# Design review: an antibody Fv against ribosomal protein bS6

The target is bS6, a protein of the small ribosomal subunit, from a Chlamydiota bacterium.

Target sequence: MSKQQRVRLYEGMYILKSTLGEEAHQKALERIFGIITAQGGEVKKLFDMGRRRLAYEIKENREGHYILIFFEAPSSGLIEINRENGFHEDLLRSMIITAEVVPEEISFKQLVQV

Starting Fv: VH: EVQLQQSGAELVKPGASVKLSCTASGFTFTRAFMHWVKQRPEQGLEWIGRIYLGNGQIKYDPKFQGKATITADTSSNSAYLQLSSLTSEDTAVYYCSRNEGAYPFAYWGQGTLVTVSA VL: DIQMTQSPSSLSASLGGKVTITCKASQDIGGVIAWYQHKPGKGPRLLIHYAKLLAPGIPSRFSGSGSGRDYSFSISNLEPEDIATYYCLQNSRTYTFGGGTKLEIK

In silico complex, binder last:
Amino acid sequence: MSKQQRVRLYEGMYILKSTLGEEAHQKALERIFGIITAQGGEVKKLFDMGRRRLAYEIKENREGHYILIFFEAPSSGLIEINRENGFHEDLLRSMIITAEVVPEEISFKQLVQV
Amino acid sequence: EVQLQQSGAELVKPGASVKLSCTASGFTFTRAFMHWVKQRPEQGLEWIGRIYLGNGQIKYDPKFQGKATITADTSSNSAYLQLSSLTSEDTAVYYCSRNEGAYPFAYWGQGTLVTVSA
Amino acid sequence: DIQMTQSPSSLSASLGGKVTITCKASQDIGGVIAWYQHKPGKGPRLLIHYAKLLAPGIPSRFSGSGSGRDYSFSISNLEPEDIATYYCLQNSRTYTFGGGTKLEIK
């Protein structure tokens, strides 16, 4: 079995439009979950990091809603996960890296952002 | 119709081993986790372990390492739980369960009673 | 590992009433909790996942809420078919079921 098919833990930073109403925000999250699970993945933990100013304007937005998602998925599914994330119109940006553990808590120490 | 059908009740002696089966029908047997869960009335439900049906990757609860062995056979759409060195503590109903997309433990088998008796 | 403390262990309520069951996790589980109904002779039935999302086909009189370590599950407008044992499940860090709550309707 190729190492590319191994189920591994990932950490994804997701930046959603901050202008979404609560229902639209929830549907945007459900789509993110569905993109992961379509590849045989499983969401393990979500940290809501709140609304934060973007360092650069993205898709005409200067602010985003930052969400950190820890999830398991087969390594071979990451290409498709990233591709589908690119089609998600309410998702301004995502970045996925490997993770070693799902943390008990995340320190959201003060970030100098406006 | 999605269904998980488990093998029949088992009466076994202490020290022996038993192998339980769970056969899936009505869905694709890949890209999902199949779980095994133990139920004793006084302890409720306990997760034993899971197997990723796509590649056979397994994870166990530490309490069941050395006790339980989980396998699967995609050609027969079946998953298996083997319990070794049986004691009275292993007397329980054992369930197989599978996720469906984002829905954890979405489908459950009917359970298999294992009774360990001298 | 994560412990799940479910309360109460049993309760009794009237038809048409409302009940609430709680689960407290030993650490932050980020909303990754599900709720199940279990009747004798069958496997459990998924009601709610991700703390507050209804599973397909589950009526809206079932609800869930909470965040961090503290989660609640409620049934309103109780019906006779709601007699069952209810379990929470954290699936954030491996899998831990709560101790269960037996619901009786008087």
């Amino acid at each position: 079995m190729s190492k590319q098919q191994r189920v591994r833990l990932y950490e994804g930073m997701y930046i959603l439009k901050s202008t979404l109403g609560e229902e639209a925000h929830q549907k945007a999250l459900e789509r993110i979950f569905g993109i992961i699970t379509a590849q045989g993945g499983e969401v393990k933990k979500l940290f809501d990091m709140g609304r934060r100013r973007l360092a650069y304007e993205i898709k005409e937005n200067r602010e985003g809603h930052y969400i950190l998602i820890f999830f398991e998925a087969p390594s071979s599914g990451l290409i498709e996960i990233n591709r589908e994330n690119g089609f998600h119109e309410d998702l301004l940006r995502s970045m996925i890296i490997t993770a070693e553990v799902v943390p008990e808590e995340i320190s959201f120490k003060q970030l100098v952002q406006v | 119709e999605v269904q998980l059908q488990q093998s029949g009740a088992e009466l076994v002696k202490p020290g022996a081993s038993v192998k339980l089966s769970c056969t899936a029908s009505g869905f694709t047997f890949t890209r999902a986790f199949m779980h095994w869960v133990k139920q004793r009335p006084e302890q409720g439900l306990e997760w034993i372990g899971r197997i990723y049906l796509g590649n056979g990757q397994i994870k166990y609860d530490p309490k069941f390492q050395g006790k339980a062995t989980i396998t699967a056979d995609t050609s027969s759409n079946s998953a298996y739980l083997q319990l070794s060195s049986l004691t009275s503590e292993d007397t329980a109903v054992y369930y197989c369960s599978r996720n469906e997309g984002a829905y954890p433990f979405a489908y459950w088998g009917q359970g298999t009673l294992v009774t360990v008796s001298a | 590992d994560i412990q799940m403390t479910q309360s109460p262990s049993s309760l009794s309520a009237s038809l048409g009433g409302k009940v609430t069951i709680t689960c407290k996790a030993s650490q932050d589980i980020g909303g990754v909790i599900a709720w199940y109904q279990h009747k004798p002779g069958k496997g459990p039935r998924l009601l709610i996942h991700y703390a507050k999302l209804l599973a397909p086909g589950i009526p809206s009189r079932f609800s869930g809420s909470g965040s961090g370590r503290d989660y609640s599950f409620s049934i309103s407008n109780l019906e006779p078919e709601d007699i069952a044992t209810y379990y929470c499940l954290q699936n954030s860090r491996t899998y831990t079921f709560g101790g269960g709550t037996k619901l009786e309707i008087k």

The site spans a target helix face from Gln26 to Gln39, a turn at Gly40 and Gly41, and a strand from Glu42 to Leu46, with Gln5 and Val7 nearby. HC and LC denote the binder's heavy and light chains, each numbered sequentially. All structures, and all judgments of whether binding rises, falls or holds, are computed rather than measured. Each candidate is built on and compared with the reference, the best design so far.

## Candidate 1

Provided HC Arg31→Leu / LC Gly30→Asp / LC Ser92→Glu / LC Tyr95→Arg are present, the binder's hold is predicted to loosen sharply. In the reference, LC Ser92 hydrogen-bonds to the target's Lys44 backbone, and LC Tyr95 to its Glu42. Disrupting these bonds may be responsible, but no reliable pose emerges.

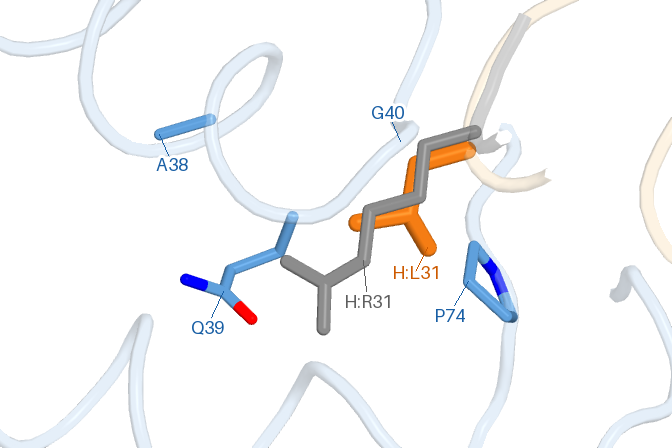
HC Arg31→Leu near target Ala38, Gln39 and Gly40, with the old side chain gray, the new one orange and target residues blue. Each close-up shows one of several predicted models, with close polar atoms joined by dashes; the discussion ignores those that don't recur across predictions.

## Candidate 2

In terms of predicted binding, HC Phe33→Glu / LC Ser92→Met makes the binder far inferior to the reference. A charge replaces the ring against target Val7, and methionine replaces the serine bonded to target Lys44. Either could hurt, and the new pose is uncertain.

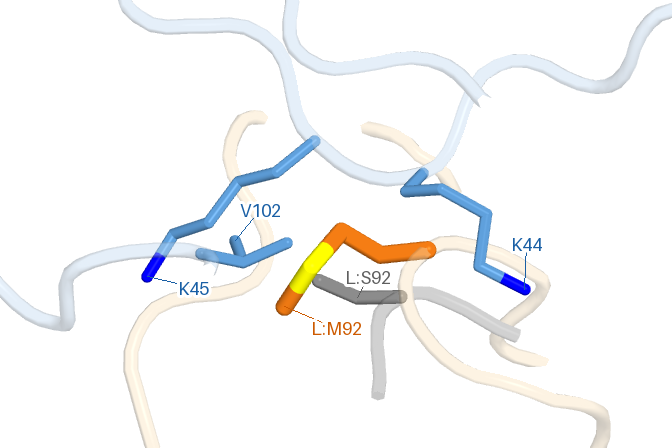
LC Ser92→Met beside target Lys44, Lys45 and Val102.

## Candidate 3

With LC Lys52→Ala / LC Arg93→Ser, computed binding comes out about equal to the reference, which stays. A glancing contact with target Gln26 and a hydrogen bond to the target's Val102 backbone disappear, so both seem dispensable.

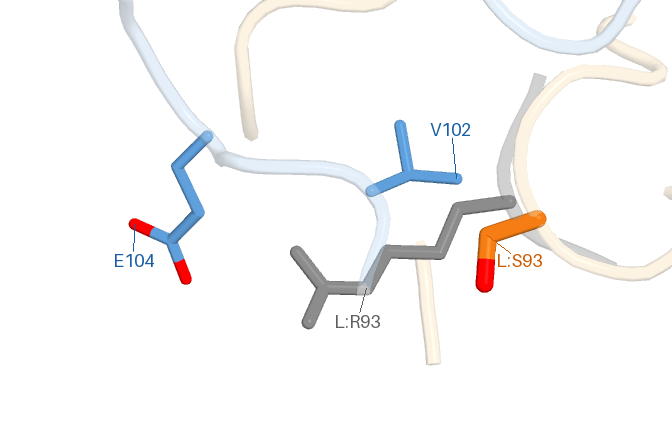
LC Arg93→Ser near target Val102 and Glu104.

## Candidate 4

Provided HC Gln57→Arg / LC Leu54→Phe are present, the hold is expected to tighten greatly, and both enter the reference. HC Arg57 still rests against target Val7, but its hydrogen bond moves from that residue's backbone to that of Gln5. LC position 54, previously without a stable contact, bonds through its backbone to target Gln26.

The pose also shifts. HC Phe33 settles onto target Gly40, Gly41 and Glu42, while HC Tyr52 leaves target Val7. HC Arg50 loses a salt bridge to target Glu72 but escapes the like charge of target Lys44. The gain may reflect this whole rearrangement.

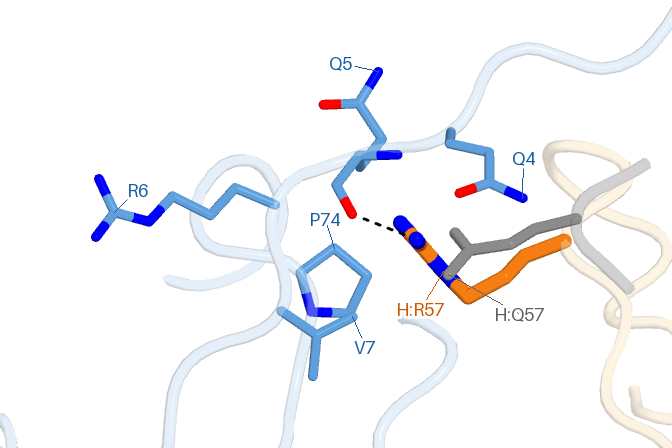
HC Gln57→Arg near target Gln5 and Val7, with the old binder laid onto the new pose.

## Candidate 5

In modelled binding, HC Arg57→Val / LC Tyr50→Phe leaves the binder inferior to the reference. Valine touches target Gln5 but cannot supply arginine's hydrogen bond, whereas the LC ring still meets target Phe33 and Val43. The lost bond is the likelier cause, and a new salt bridge from HC Lys59 to target Glu42 does not compensate.

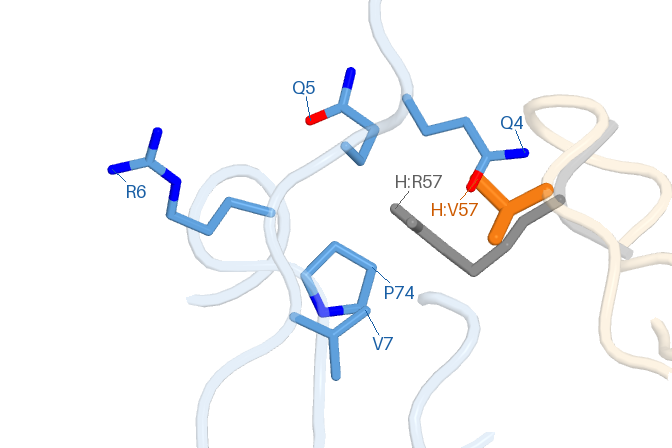
HC Arg57→Val beside target Gln5 and Val7.

## Candidate 6

With HC Phe33→Ala / HC Ala102→Pro, predicted binding comes out much weaker than for the reference. Proline adds contact with target Gly34, but HC Ala33 cannot reach the glycine turn, and HC Tyr52 loses target Ala38 and Gln39. Truncating HC Phe33 plausibly unsettles this patch.

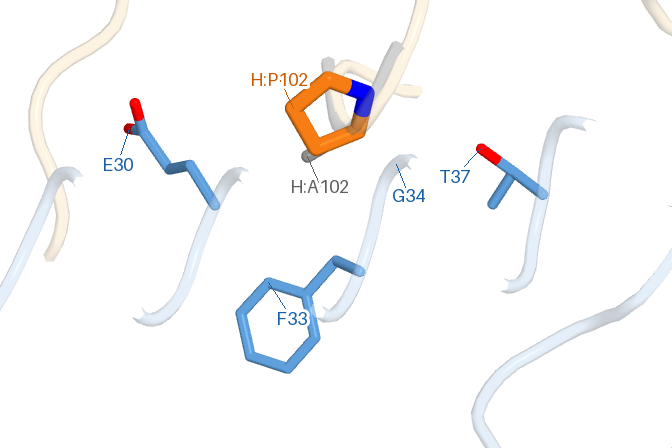
HC Ala102→Pro beside target Glu30, Phe33 and Gly34.

## Candidate 7

Provided HC Ala102→Lys / LC Phe54→Ser are present, the modelled hold loosens greatly. HC Ala102 sits against target Glu30 and Phe33, where a long lysine may not fit despite the nearby acid. Without a dependable pose, an effect on the LC backbone bond to target Gln26 remains possible too.

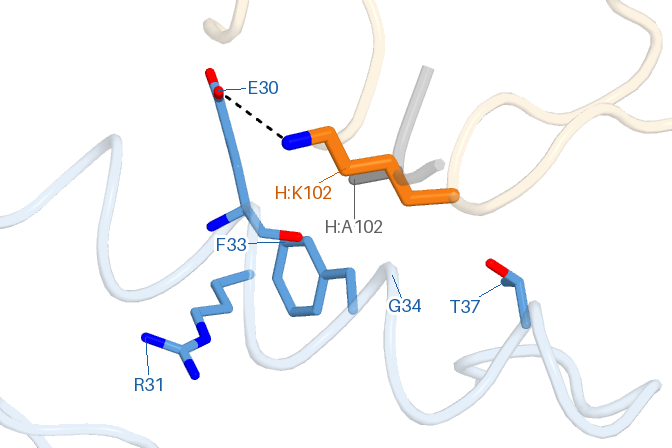
HC Ala102→Lys near target Glu30, Phe33 and Thr37.

## Candidate 8

For expected binding, HC Phe33→Asn / HC Tyr52→Leu / HC Arg57→Ser / LC Leu53→Asn makes the binder far inferior to the reference. Both rings covering target Ala38 through Glu42 go, along with the arginine at target Gln5 and the leucine at target Gln26. No convincing pose results, perhaps because so much packing surface is removed.

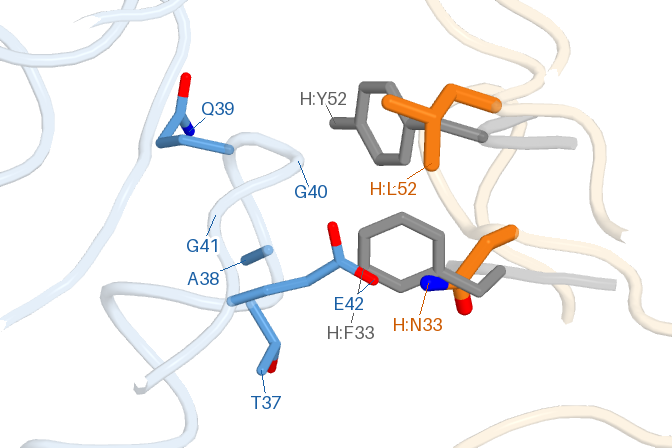
HC Tyr52→Leu / HC Phe33→Asn along target Thr37 through Glu42, with the variant laid onto the earlier pose.

## Candidate 9

With HC Arg31→Lys / HC Phe105→Leu / LC Lys52→Ser / LC Arg93→Leu, computed binding roughly matches the reference, so none is kept. HC Lys31 rests on target Ala38, and LC Leu93 removes a positive charge near target Lys44, without evident net benefit. The other two positions make no lasting target contact before or after.

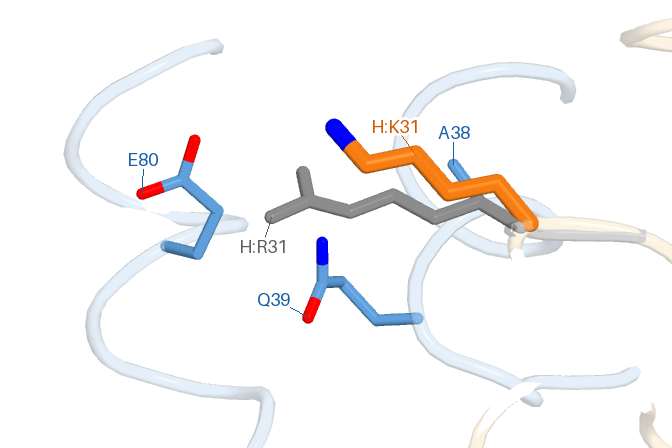
HC Arg31→Lys near target Ala38, Gln39 and Glu80.

## Candidate 10

Provided HC Phe33→Tyr / LC Gly30→Gln are present, the hold is predicted to loosen severely. The added hydroxyl may crowd the target's glycine turn. Alternatively, the backbone-to-backbone bond from LC Gly30 to target Leu46 may depend on glycine's flexibility. The pose is too uncertain to decide.

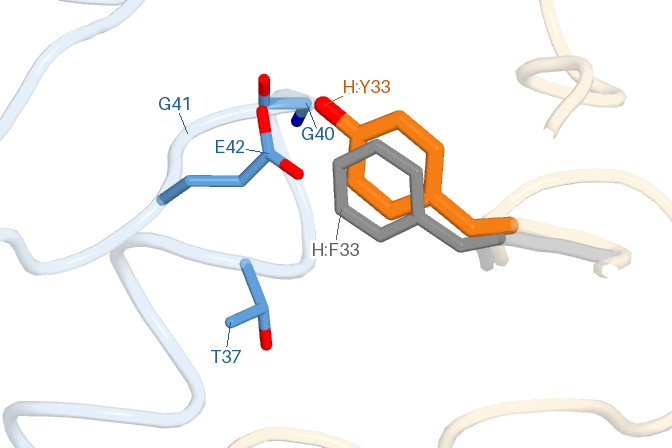
HC Phe33→Tyr near target Gly40, Gly41 and Glu42, with the variant laid onto the earlier pose.

## Candidate 11

In terms of predicted binding, HC Arg31→Lys / HC Tyr52→Phe / HC Ala102→Pro / LC Phe54→Arg makes the binder superior to the reference, and all four carry forward. HC Phe52 gives up a hydrogen bond to the target's Ala38 backbone but still covers Ala38 through Gly40. HC Lys31 only grazes the target, and LC Arg54 preserves the backbone bond to target Gln26.

HC Pro102 extends its packing from target Glu30 and Phe33 to Gly34. A compact, rigid ring may suit the space beside a helix glycine, though its contribution is not isolated. Its presence here points to HC Phe33→Ala as the liability in candidate 6.

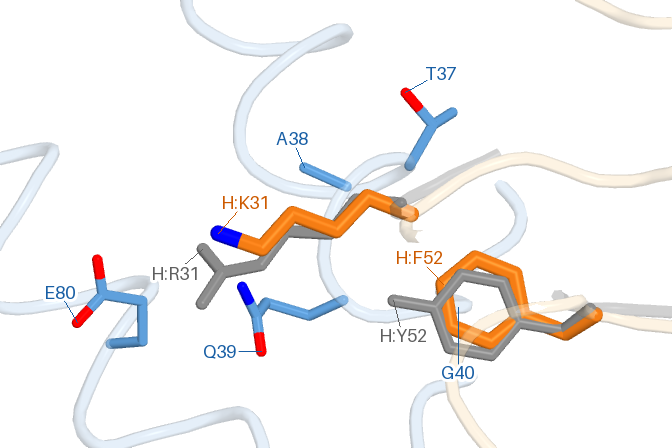
HC Tyr52→Phe / HC Arg31→Lys beside target Thr37 through Gly40.

## Candidate 12

With HC Phe33→Gln / LC Tyr50→Met, modelled binding comes out level with the reference, which stands. Glutamine only brushes the turn, while methionine keeps target Phe33 and trades target Val43 for Leu46. Neither ring appears indispensable in this pairing.

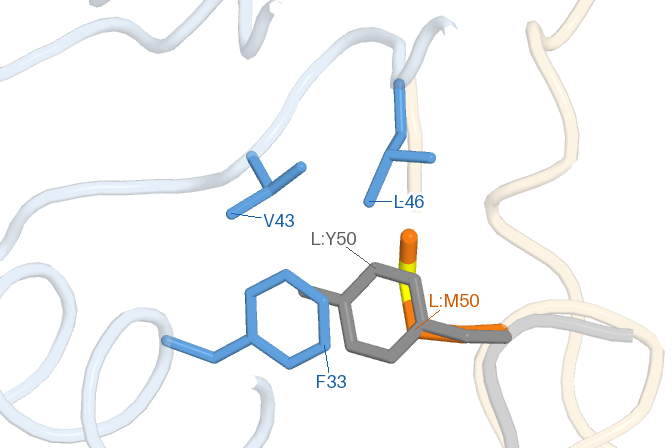
LC Tyr50→Met among target Phe33, Val43 and Leu46.

## Candidate 13

Provided HC Phe33→Val / LC Gly30→Glu / LC Val32→Leu / LC Tyr50→Met are present, the expected hold weakens greatly, and no credible pose forms. Since methionine is tolerated in candidate 12, suspicion falls elsewhere. Larger residues at LC 30 and 32 may crowd target Lys44 through Leu46, or the short valine may cover the turn poorly.

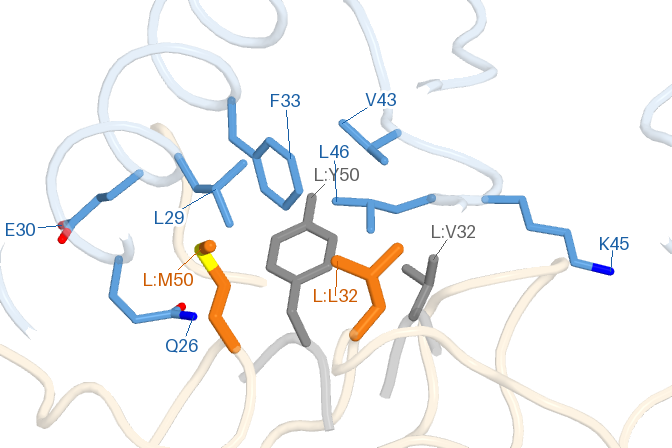
LC Tyr50→Met / LC Val32→Leu near target Phe33, Val43, Lys45 and Leu46.

## Candidate 14

In computed binding, HC Pro102→Asn / LC His49→Tyr leaves the binder far inferior to the reference. Asparagine loses target Gly34, while the framework tyrosine retains histidine's hydrogen bond to target Glu30. HC Arg57 switches its bond from the target's Gln5 backbone to that of Gly40, and LC Asp28 approaches the like-charged target Glu104. These indirect changes may add to the cost.

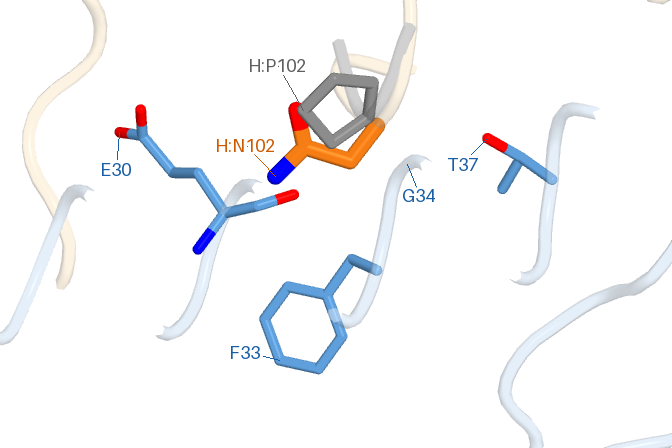
HC Pro102→Asn beside target Glu30, Phe33 and Gly34.

## Candidate 15

With HC Phe52→Leu / HC Arg57→Gln, predicted binding falls far below the reference. Leucine keeps target Gly40 but loses Ala38 and Gln39, while glutamine loses the bond to target Gln5 and only skims Val7. Both side chains probably lack the reach this pose requires.

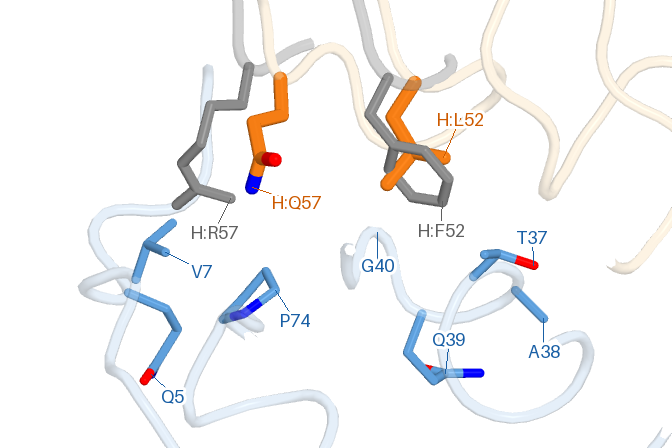
HC Arg57→Gln / HC Phe52→Leu near target Gln5, Val7 and Ala38 through Gly40.

## Candidate 16

Provided HC Phe52→Leu / HC Asn99→Ile / LC Ser92→Asp / LC Tyr95→Ile are present, the modelled hold loosens sharply. HC Asn99 only grazes target Thr37, so losing the HC ring or the LC hydroxyls bonded to target Lys44 and Glu42 seems the likelier cause. No trustworthy pose is available to check this.

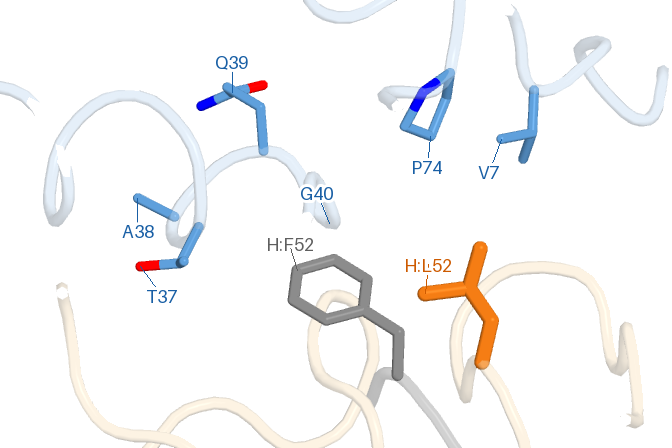
HC Phe52→Leu beside target Ala38, Gln39 and Gly40.

## What the target wants

Candidate 11 is the best overall, with a confidently modelled interface and predicted binding far stronger than at the start. It carries HC Arg31→Lys / HC Tyr52→Phe / HC Gln57→Arg / HC Ala102→Pro / LC Leu54→Arg.

Final Fv: VH: EVQLQQSGAELVKPGASVKLSCTASGFTFTKAFMHWVKQRPEQGLEWIGRIFLGNGRIKYDPKFQGKATITADTSSNSAYLQLSSLTSEDTAVYYCSRNEGPYPFAYWGQGTLVTVSA VL: DIQMTQSPSSLSASLGGKVTITCKASQDIGGVIAWYQHKPGKGPRLLIHYAKLRAPGIPSRFSGSGSGRDYSFSISNLEPEDIATYYCLQNSRTYTFGGGTKLEIK

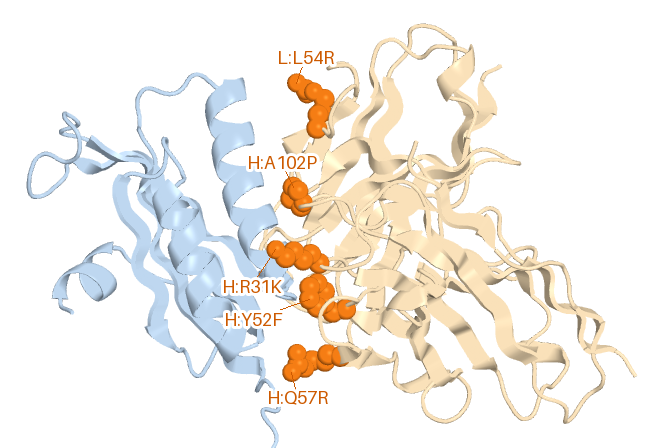
The final complex, with the target pale blue, the binder pale orange and side chains that differ from the start as orange spheres.

Every candidate combines replacements, so preferences at single positions are inferences. On the HC, the predictions favor an aromatic ring at 52 over target Ala38 through Gly40, arginine at 57 reaching the target's Gln5 backbone, and compact proline or alanine at 102 against the helix. At HC 33, phenylalanine covers the glycine turn, and glutamine is tolerated alongside LC Met50.

Along the target strand, they favor keeping HC Arg50 and LC Tyr95 as polar partners for Glu42, LC Ser92 for the Lys44 backbone, acidic LC Asp28 for Lys45, and the small LC Gly30 and Val32. LC 50 suits a sizable hydrophobic group against target Phe33. LC 54 bonds through its backbone and accepts phenylalanine or arginine, while LC 52 and 93 look permissive.

The predictions disfavor combinations that put leucine at HC 52, shorten HC Arg57, place lysine or asparagine at HC 102, enlarge LC Gly30, or replace LC Ser92 or Tyr95. At HC 33, every replacement tried except glutamine accompanies a large predicted loss.